The target is a four helix bundle protein from Bacteroidota.

Target sequence: MKGSENIIVKLTFDFALEIINYCETLEANKRFVIANQLLKSGTSIGTNVREAQNAESKKDFIHKFKIAAKEIEETIYWLDLCHFSKSYPDCSHLKTQIQPITKIIKI

Starting minibinder sequence: MSEDDEEIAFLLEAINEAYEEGPDADIDELEELSAEVRRLKRRVERKARKGPSSDLEVNILIADIFLEALEELKEKARQ

Co-folded model of the target and the binder:
Amino acid sequence: MKGSENIIVKLTFDFALEIINYCETLEANKRFVIANQLLKSGTSIGTNVREAQNAESKKDFIHKFKIAAKEIEETIYWLDLCHFSKSYPDCSHLKTQIQPITKIIKI
Amino acid sequence: MSEDDEEIAFLLEAINEAYEEGPDADIDELEELSAEVRRLKRRVERKARKGPSSDLEVNILIADIFLEALEELKEKARQ
């Protein structure tokens, strides 16, 4: 199956799973607003990457990756807010995990 | 684009091609790719000891990701 499995698809899928776990922790701590925003942006990276694998044109492929890049920047922002909010659960592993994804998308 | 970034891009493309081949991937070629990734990782690690940077640390993470992917591909090709 062409395009169903490759490095960036796997990385963004695994990242999305870790985002879900962290957001469940945020919800357990009653941080519903941030959890909702982080969940949306963090999992949208992978959905756009997966959609790019089925792109009908090179223009559509590039567009999906640009959307993924925008979602990466938003996700980094939410993670930074969680990191510097002293009462929030630790998110350092997500901040580390997103870095290779960011670089690979831009390459 | 740095020389290391160009090599990462090349290795990424080669690994993604191996994913398309799946169980039909040539194990000897996968071992050669693993050797190339290890060489890149050692080169990046040497640079990081001389002058650490976040970019070099990310490249080390990428190298480890590539090695893990190649091990999974070899495992599938052996089955």

All structures and effects on binding described here are computed predictions, not laboratory measurements.

The first trial makes two swaps in the binder, N16D and I62L. Asn16, on helix 1, touches the target's Asn6 and hydrogen bonds to its Ile7 backbone, while Ile62, on helix 3, rests against target Pro100, Lys103 and Ile104. Predicted affinity is much lower, so the starting design stays. Both replacements keep their contacts, and binder Leu12 gains one with target Ile104, which leaves the drop unexplained.

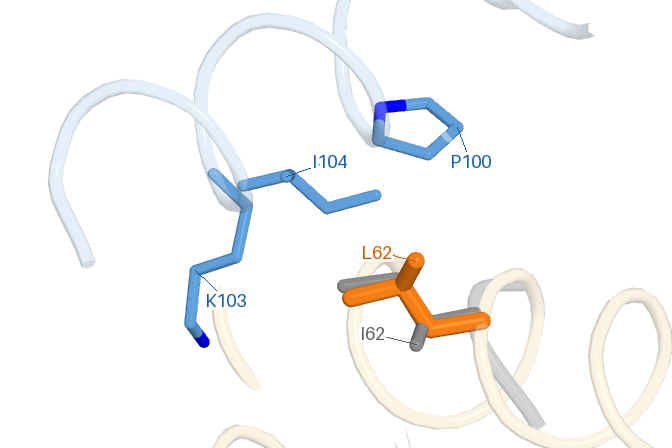
I62L beside target Pro100, Lys103 and Ile104, with the old side chain gray, the new one orange and target residues blue. Dashes in these pictures mark polar contacts in a single prediction; the text follows the consensus of the predictions, so the two can differ.

Next come D55Q, V58N and F66W, all on helix 3. Asp55 forms a salt bridge with target Lys103, Val58 lies against target Gln99 and Lys103, and Phe66 meets target Ile7. The predicted effect is strongly negative. The binder can no longer be placed reliably, so any reason is tentative: it may miss the negative charge or the nonpolar valine, or lack room for tryptophan.

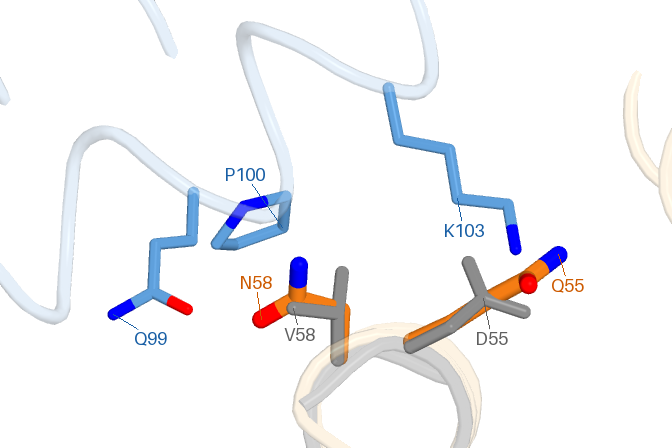
V58N and D55Q laid onto the earlier design's pose, near target Gln99, Pro100 and Lys103.

The third trial pairs Y19I with E20A on helix 1. Tyr19 sits against target Glu5, Asn6 and Ile7, and Glu20 only grazes target Lys2. The pair is predicted to be helpful, and this becomes the best design so far. Ile19 keeps the tyrosine's partners and adds target Ser4, while Ala20 makes no lasting contact. A compact, branched side chain may fit this stretch better, though removing the glutamate could also contribute.

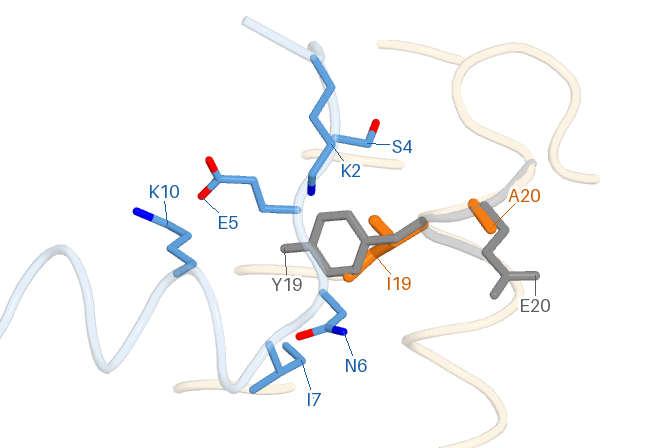
Y19I and E20A with target Lys2, Ser4, Glu5, Asn6, Ile7 and Lys10.

On that new background, I19Y restores the tyrosine where isoleucine touches target Ser4 through Ile7, and I27L changes a helix 2 residue with no stable target contact. Predicted affinity is far lower. Tyr19 reaches only target Glu5 and Asn6, Leu27 stays off the interface, and binder Ile8 loses target Ile107. This fits a preference for isoleucine at position 19, although Leu27 might disturb the binder's own fold.

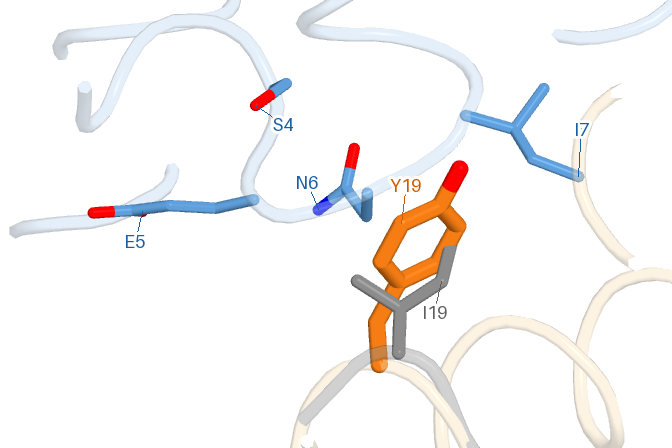
I19Y next to target Ser4, Glu5, Asn6 and Ile7.

I15V and F66A shrink two side chains that converge on target Ile7 from helices 1 and 3. These swaps are predicted to be harmful. Val15 still reaches that isoleucine, but Ala66 does not. Binder Leu12 also trades it for target Ile104, and binder Ile19 loses target Asn6. The likely cost is a thinner hydrophobic cover around target Ile7.

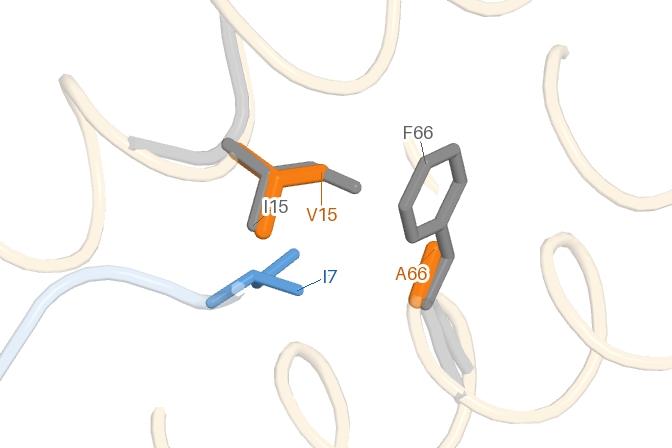
I15V and F66A around target Ile7.

The sixth trial combines A9P, V58G and N59D. Ala9, on helix 1, brushes target Ile107. On helix 3, Val58 contacts target Gln99 and Lys103, and Asn59 hydrogen bonds to that lysine. The predicted effect is large and negative, and no dependable pose emerges. Weakened helices are a plausible cause, since proline cannot donate a backbone hydrogen bond and glycine makes a chain more flexible.

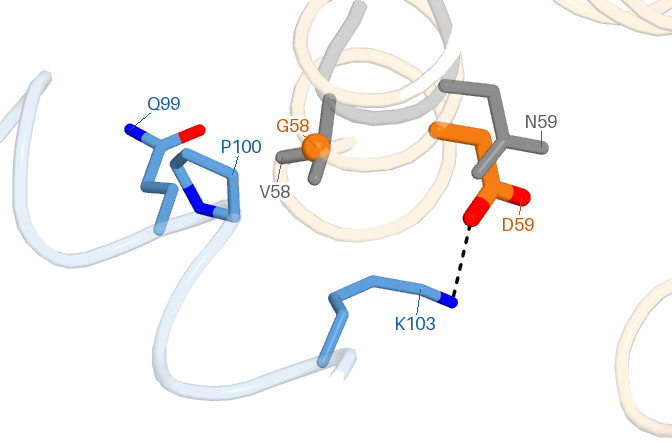
V58G and N59D with target Gln99, Pro100 and Lys103.

N59D returns alongside I65Q, changing the hydrogen bond partner of target Lys103 and a helix 3 isoleucine that touches target Leu11 and Pro100. Predicted affinity is lower. Asp59 forms a salt bridge with the lysine, but binder Asp55 loses its own, so one charge pair simply replaces another. Gln65 keeps only target Leu11, suggesting that a polar amide suits this greasy patch poorly. Elsewhere, binder Leu61 gains target Thr96 and binder Ile8 loses target Ile107.

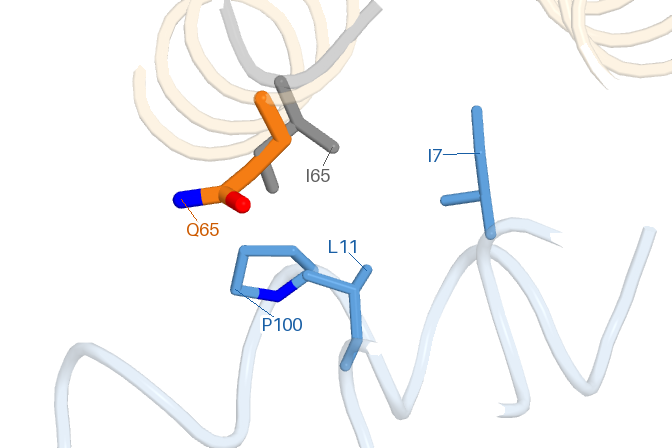
I65Q among target Ile7, Leu11 and Pro100.

The eighth trial tries M1K with I62L. The binder's Met1, in a loop, leans on target Ile107, and Ile62 contacts target Pro100, Lys103 and Ile104. The pair is predicted to be harmless but brings no gain, so it is not kept. Lys1 has no steady partner, Leu62 preserves the old contacts, and binder Leu12 adds target Ile104. The methionine's contact looks dispensable, and N16D becomes the likelier culprit in the first trial.

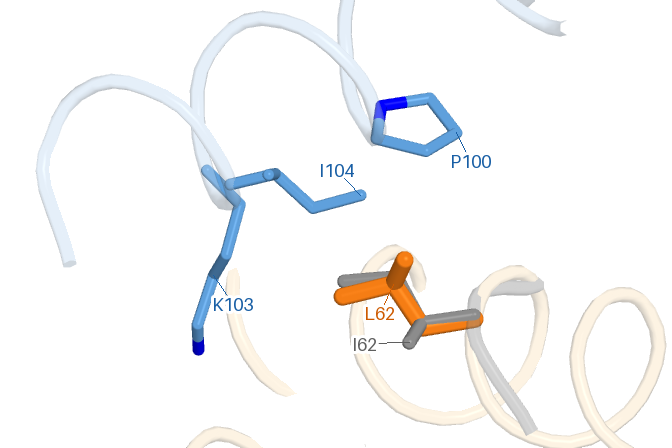
I62L against target Pro100, Lys103 and Ile104.

A9K, N59S and L61M arrive together. Ala9 skims target Ile107, Asn59 hydrogen bonds to target Lys103, and Leu61, on helix 3, rests on target Pro100. Predicted affinity is higher, and all three swaps join the best design so far. Lys9 remains peripheral, Ser59 keeps the hydrogen bond, and Met61 spans target Thr96 as well as Pro100. Methionine's longer, flexible side chain may explain the gain, but no swap is tested alone.

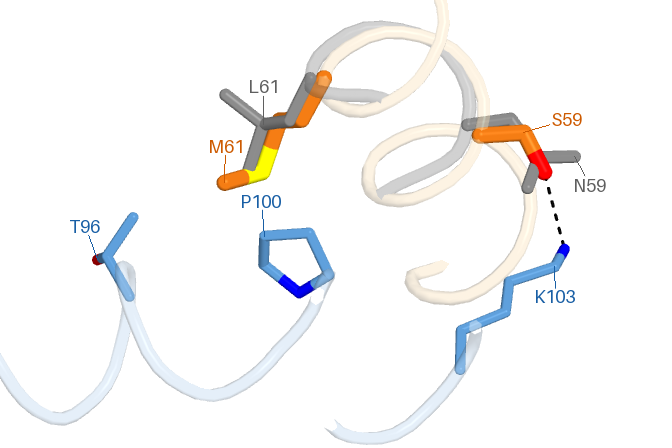
L61M and N59S with target Thr96, Pro100 and Lys103.

The tenth trial brings together I15V, at a contact with target Ile7, and I62L, facing target Pro100, Lys103 and Ile104. The predicted effect is neutral, and neither is carried forward. Both new residues retain those partners, while binder Asp5 gains target Ile107 and binder Leu12 gains target Ile104. Similar aliphatic side chains seem acceptable here, which points to F66A as the more probable problem in the fifth trial.

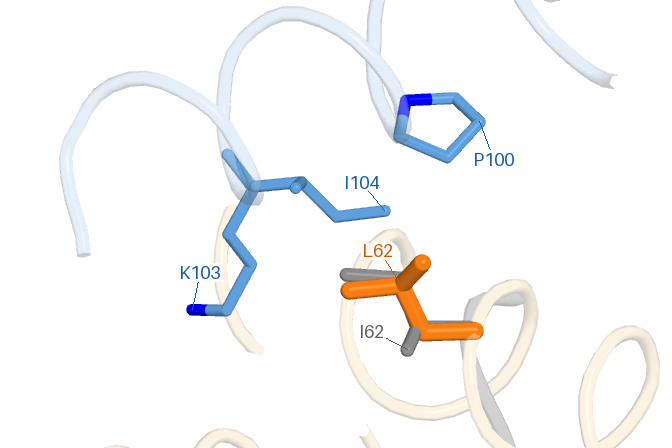
I62L and the neighboring target residues Pro100, Lys103 and Ile104.

K9R, I15M and I19W all fall on helix 1. Lys9 lightly touches target Ile107, Ile15 meets target Ile7, and Ile19 lies along target Glu5, Asn6 and Ile7. The set is predicted to be very harmful. Arg9 settles against target Ile107 and Met15 keeps its partner, but Trp19 abandons the old site for target Lys10. Its double ring may be too bulky for the space that isoleucine fills.

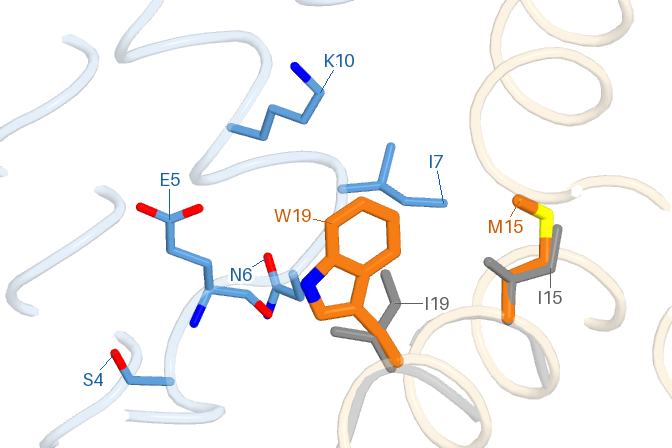
I19W and I15M with target Ser4, Glu5, Asn6, Ile7 and Lys10.

The twelfth trial alters two acidic residues through D5N and E72D. Asp5, on helix 1, forms a salt bridge with target Lys103, while Glu72, on helix 3, has no steady partner in the best design so far. Here the predicted effect is negative. Asn5 still hydrogen bonds to the lysine, and Asp72 stays out of contact. Because asparagine is close to aspartate in shape, the missing charge at position 5 is the likeliest reason.

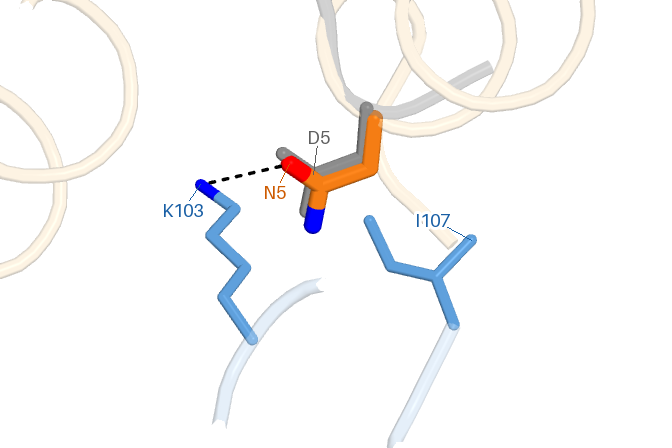
D5N near target Lys103 and Ile107.

M61E and F66W replace the methionine lying across target Thr96 and Pro100 and the phenylalanine touching target Ile7. Predicted affinity is much lower, and the binder's position becomes too uncertain to read contacts from. Glutamate may be costly to bury against proline. Both trials containing F66W end without a reliable pose, which casts suspicion on the larger ring without isolating it.

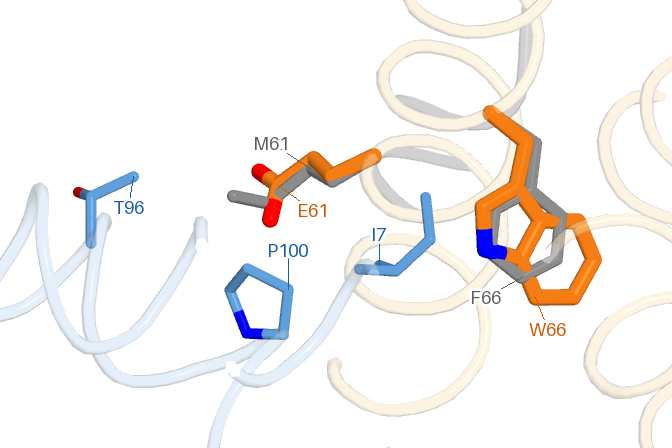
M61E and F66W laid onto the earlier design's pose, with target Ile7, Thr96 and Pro100.

The next swaps are M61L and I62M. Met61 touches target Thr96 and Pro100, and its neighbor Ile62 touches target Pro100, Lys103 and Ile104. Together they are predicted to be harmful. Leu61 gives up target Thr96, while Met62 keeps the isoleucine's partners. Binder Leu12 gains target Ile104, but Ile8 loses target Ile107 and Ser59 loses its hydrogen bond to target Lys103. The result fits a benefit from methionine's reach at 61, though Met62 may also shift the interface.

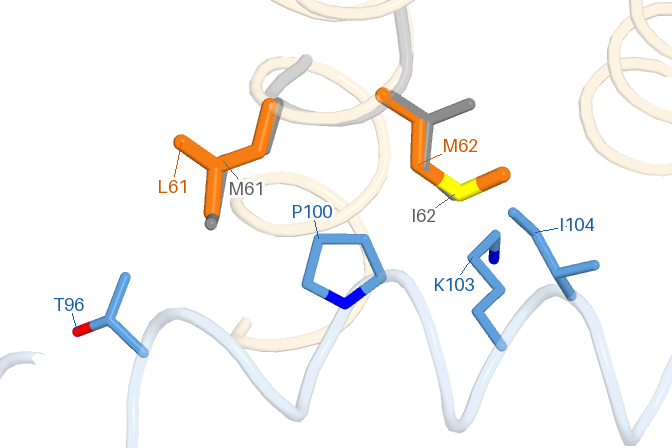
I62M and M61L beside target Thr96, Pro100, Lys103 and Ile104.

E72Y and K76W put aromatic rings near the end of helix 3, where Glu72 has no lasting contact and Lys76 just brushes the target's Met1. Predicted affinity is essentially unchanged, so the best design so far stands. Tyr72 now touches target Gly3, and Trp76 touches target Ser4. Contacts so close to the target's N terminus may be too exposed or mobile to add much.

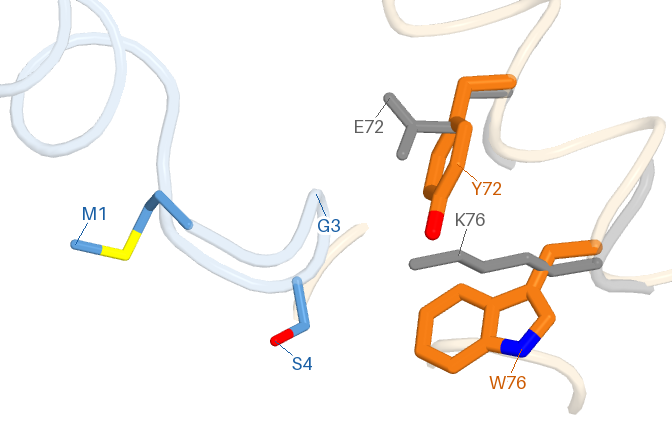
K76W and E72Y near target Met1, Gly3 and Ser4.

The sixteenth trial makes D55M, I65T and F66L. Asp55 pairs with target Lys103, Ile65 sits against target Leu11 and Pro100, and Phe66 covers target Ile7. The predicted effect is sharply negative. Met55 hardly reaches the lysine and Thr65 loses the proline, although Leu66 keeps its partner and binder Leu12 gains target Ile104. Losing a salt bridge and a hydrophobic contact at once probably accounts for much of the drop.

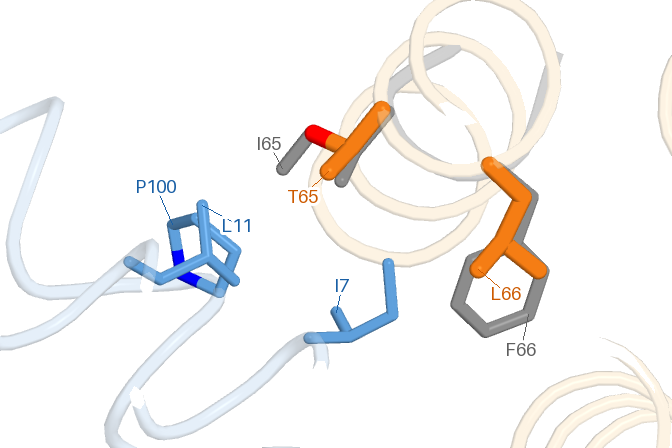
I65T and F66L with target Ile7, Leu11 and Pro100.

K9I, N16D and I62A follow. Lys9 grazes target Ile107, Asn16 engages target Asn6 and the Ile7 backbone, and Ile62 nestles among target Pro100, Lys103 and Ile104. The combination is predicted to be highly harmful, and the binder adopts a different pose. Ile9 meets target Phe84 and Ser85, Ala62 meets target Tyr77 and Trp78, and Asp16 forms a salt bridge with target Arg31 and a hydrogen bond with target Tyr88. These contacts probably reflect a weakened original site, with too little bulk at 62 and an unwelcome charge at 16.

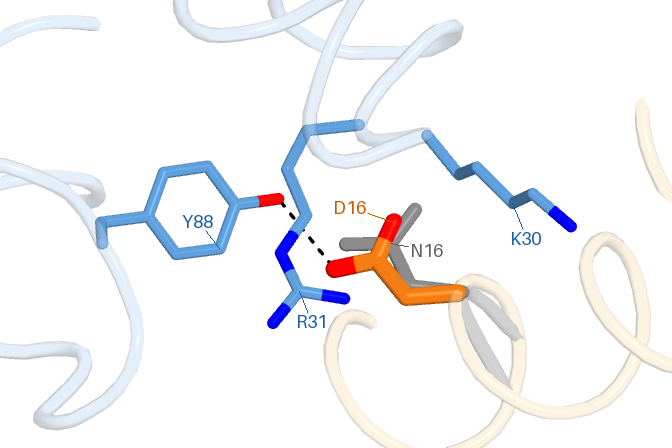
N16D with the old binder laid onto the new pose, near target Lys30, Arg31 and Tyr88.

K9M and S59Y change the lysine that skims target Ile107 and the serine that hydrogen bonds to target Lys103. Predicted affinity is lower. Met9 and binder Asp5 both rest on target Ile107, and Tyr59 lies against target Lys103 while keeping the hydrogen bond. However, binder Asp55 loses its salt bridge, suggesting that the large ring displaces a more valuable interaction than it supplies.

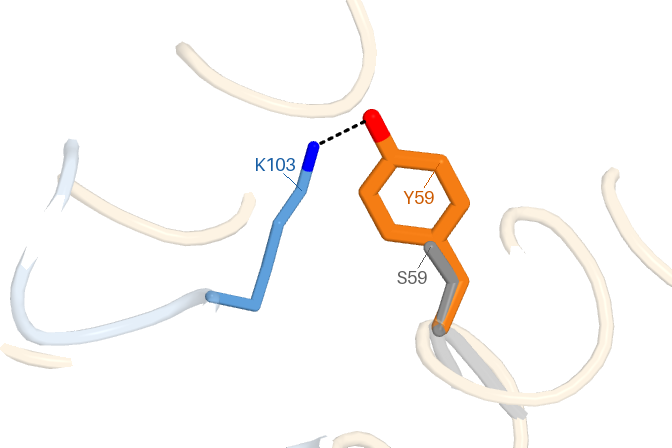
S59Y beside target Lys103.

Another trial combines K9R, I19M and F66H. Lys9 sits at the fringe of target Ile107, Ile19 touches target Glu5, Asn6 and Ile7, and Phe66 presses on that same Ile7. The swaps are predicted to be very harmful. Arg9 contacts target Ile107 and hydrogen bonds to its backbone, and Met19 keeps the old partners, but His66 scarcely reaches target Ile7. The smaller, more polar ring is a likely cause, though flexible methionine may also fit less snugly at 19.

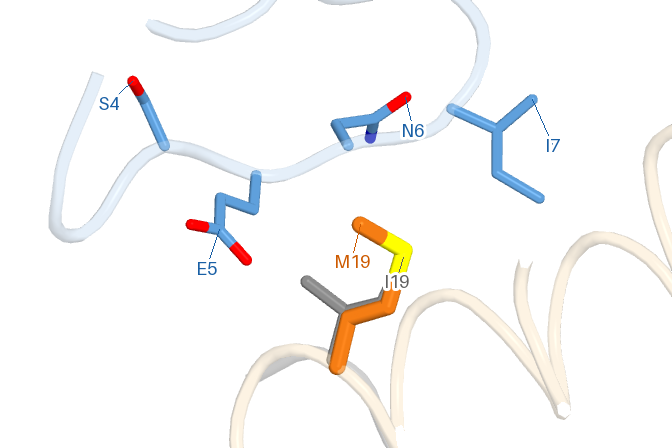
I19M along target Ser4, Glu5, Asn6 and Ile7.

The best design overall comes from the ninth trial and carries A9K, Y19I, E20A, N59S and L61M. Its predicted affinity is much higher than the starting design's, and its interface is modelled with confidence.

Final sequence: MSEDDEEIKFLLEAINEAIAEGPDADIDELEELSAEVRRLKRRVERKARKGPSSDLEVSIMIADIFLEALEELKEKARQ

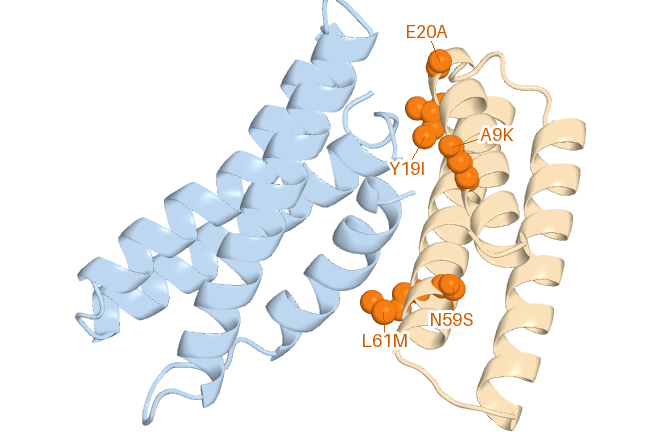
The final complex, with the target pale blue, the binder pale orange and side chains that differ from the start as orange spheres.

The predictions favor a binder whose helices 1 and 3 cover two hydrophobic areas of the target. Binder Leu12, Ile15, Ile19 and Phe66 surround target Ile7, with neutral Asn16 hydrogen bonding to its backbone. Binder Val58, Met61, Ile62 and Ile65 gather around target Pro100, and binder Ile8 extends the cover to target Ile107. Valine at 15 and leucine at 62 appear tolerable, while the best results come with isoleucine at 19, methionine at 61 and phenylalanine at 66. At target Lys103, the favored arrangement is salt bridges from binder Asp5 and Asp55, plus a small, neutral hydrogen bond partner at 59.

Since the swaps come in groups, what to avoid is an inference. The predictions disfavor neutralizing either aspartate, adding negative charge at 16, 59 or 61, and placing bulky rings at 19 or 59 or tryptophan at 66. They also go against tiny or polar side chains at 58, 62, 65 and 66, and proline or glycine within the helices. Extra contacts at the rim bring no clear predicted gain, so the hydrophobic cover and the lysine's partners come first.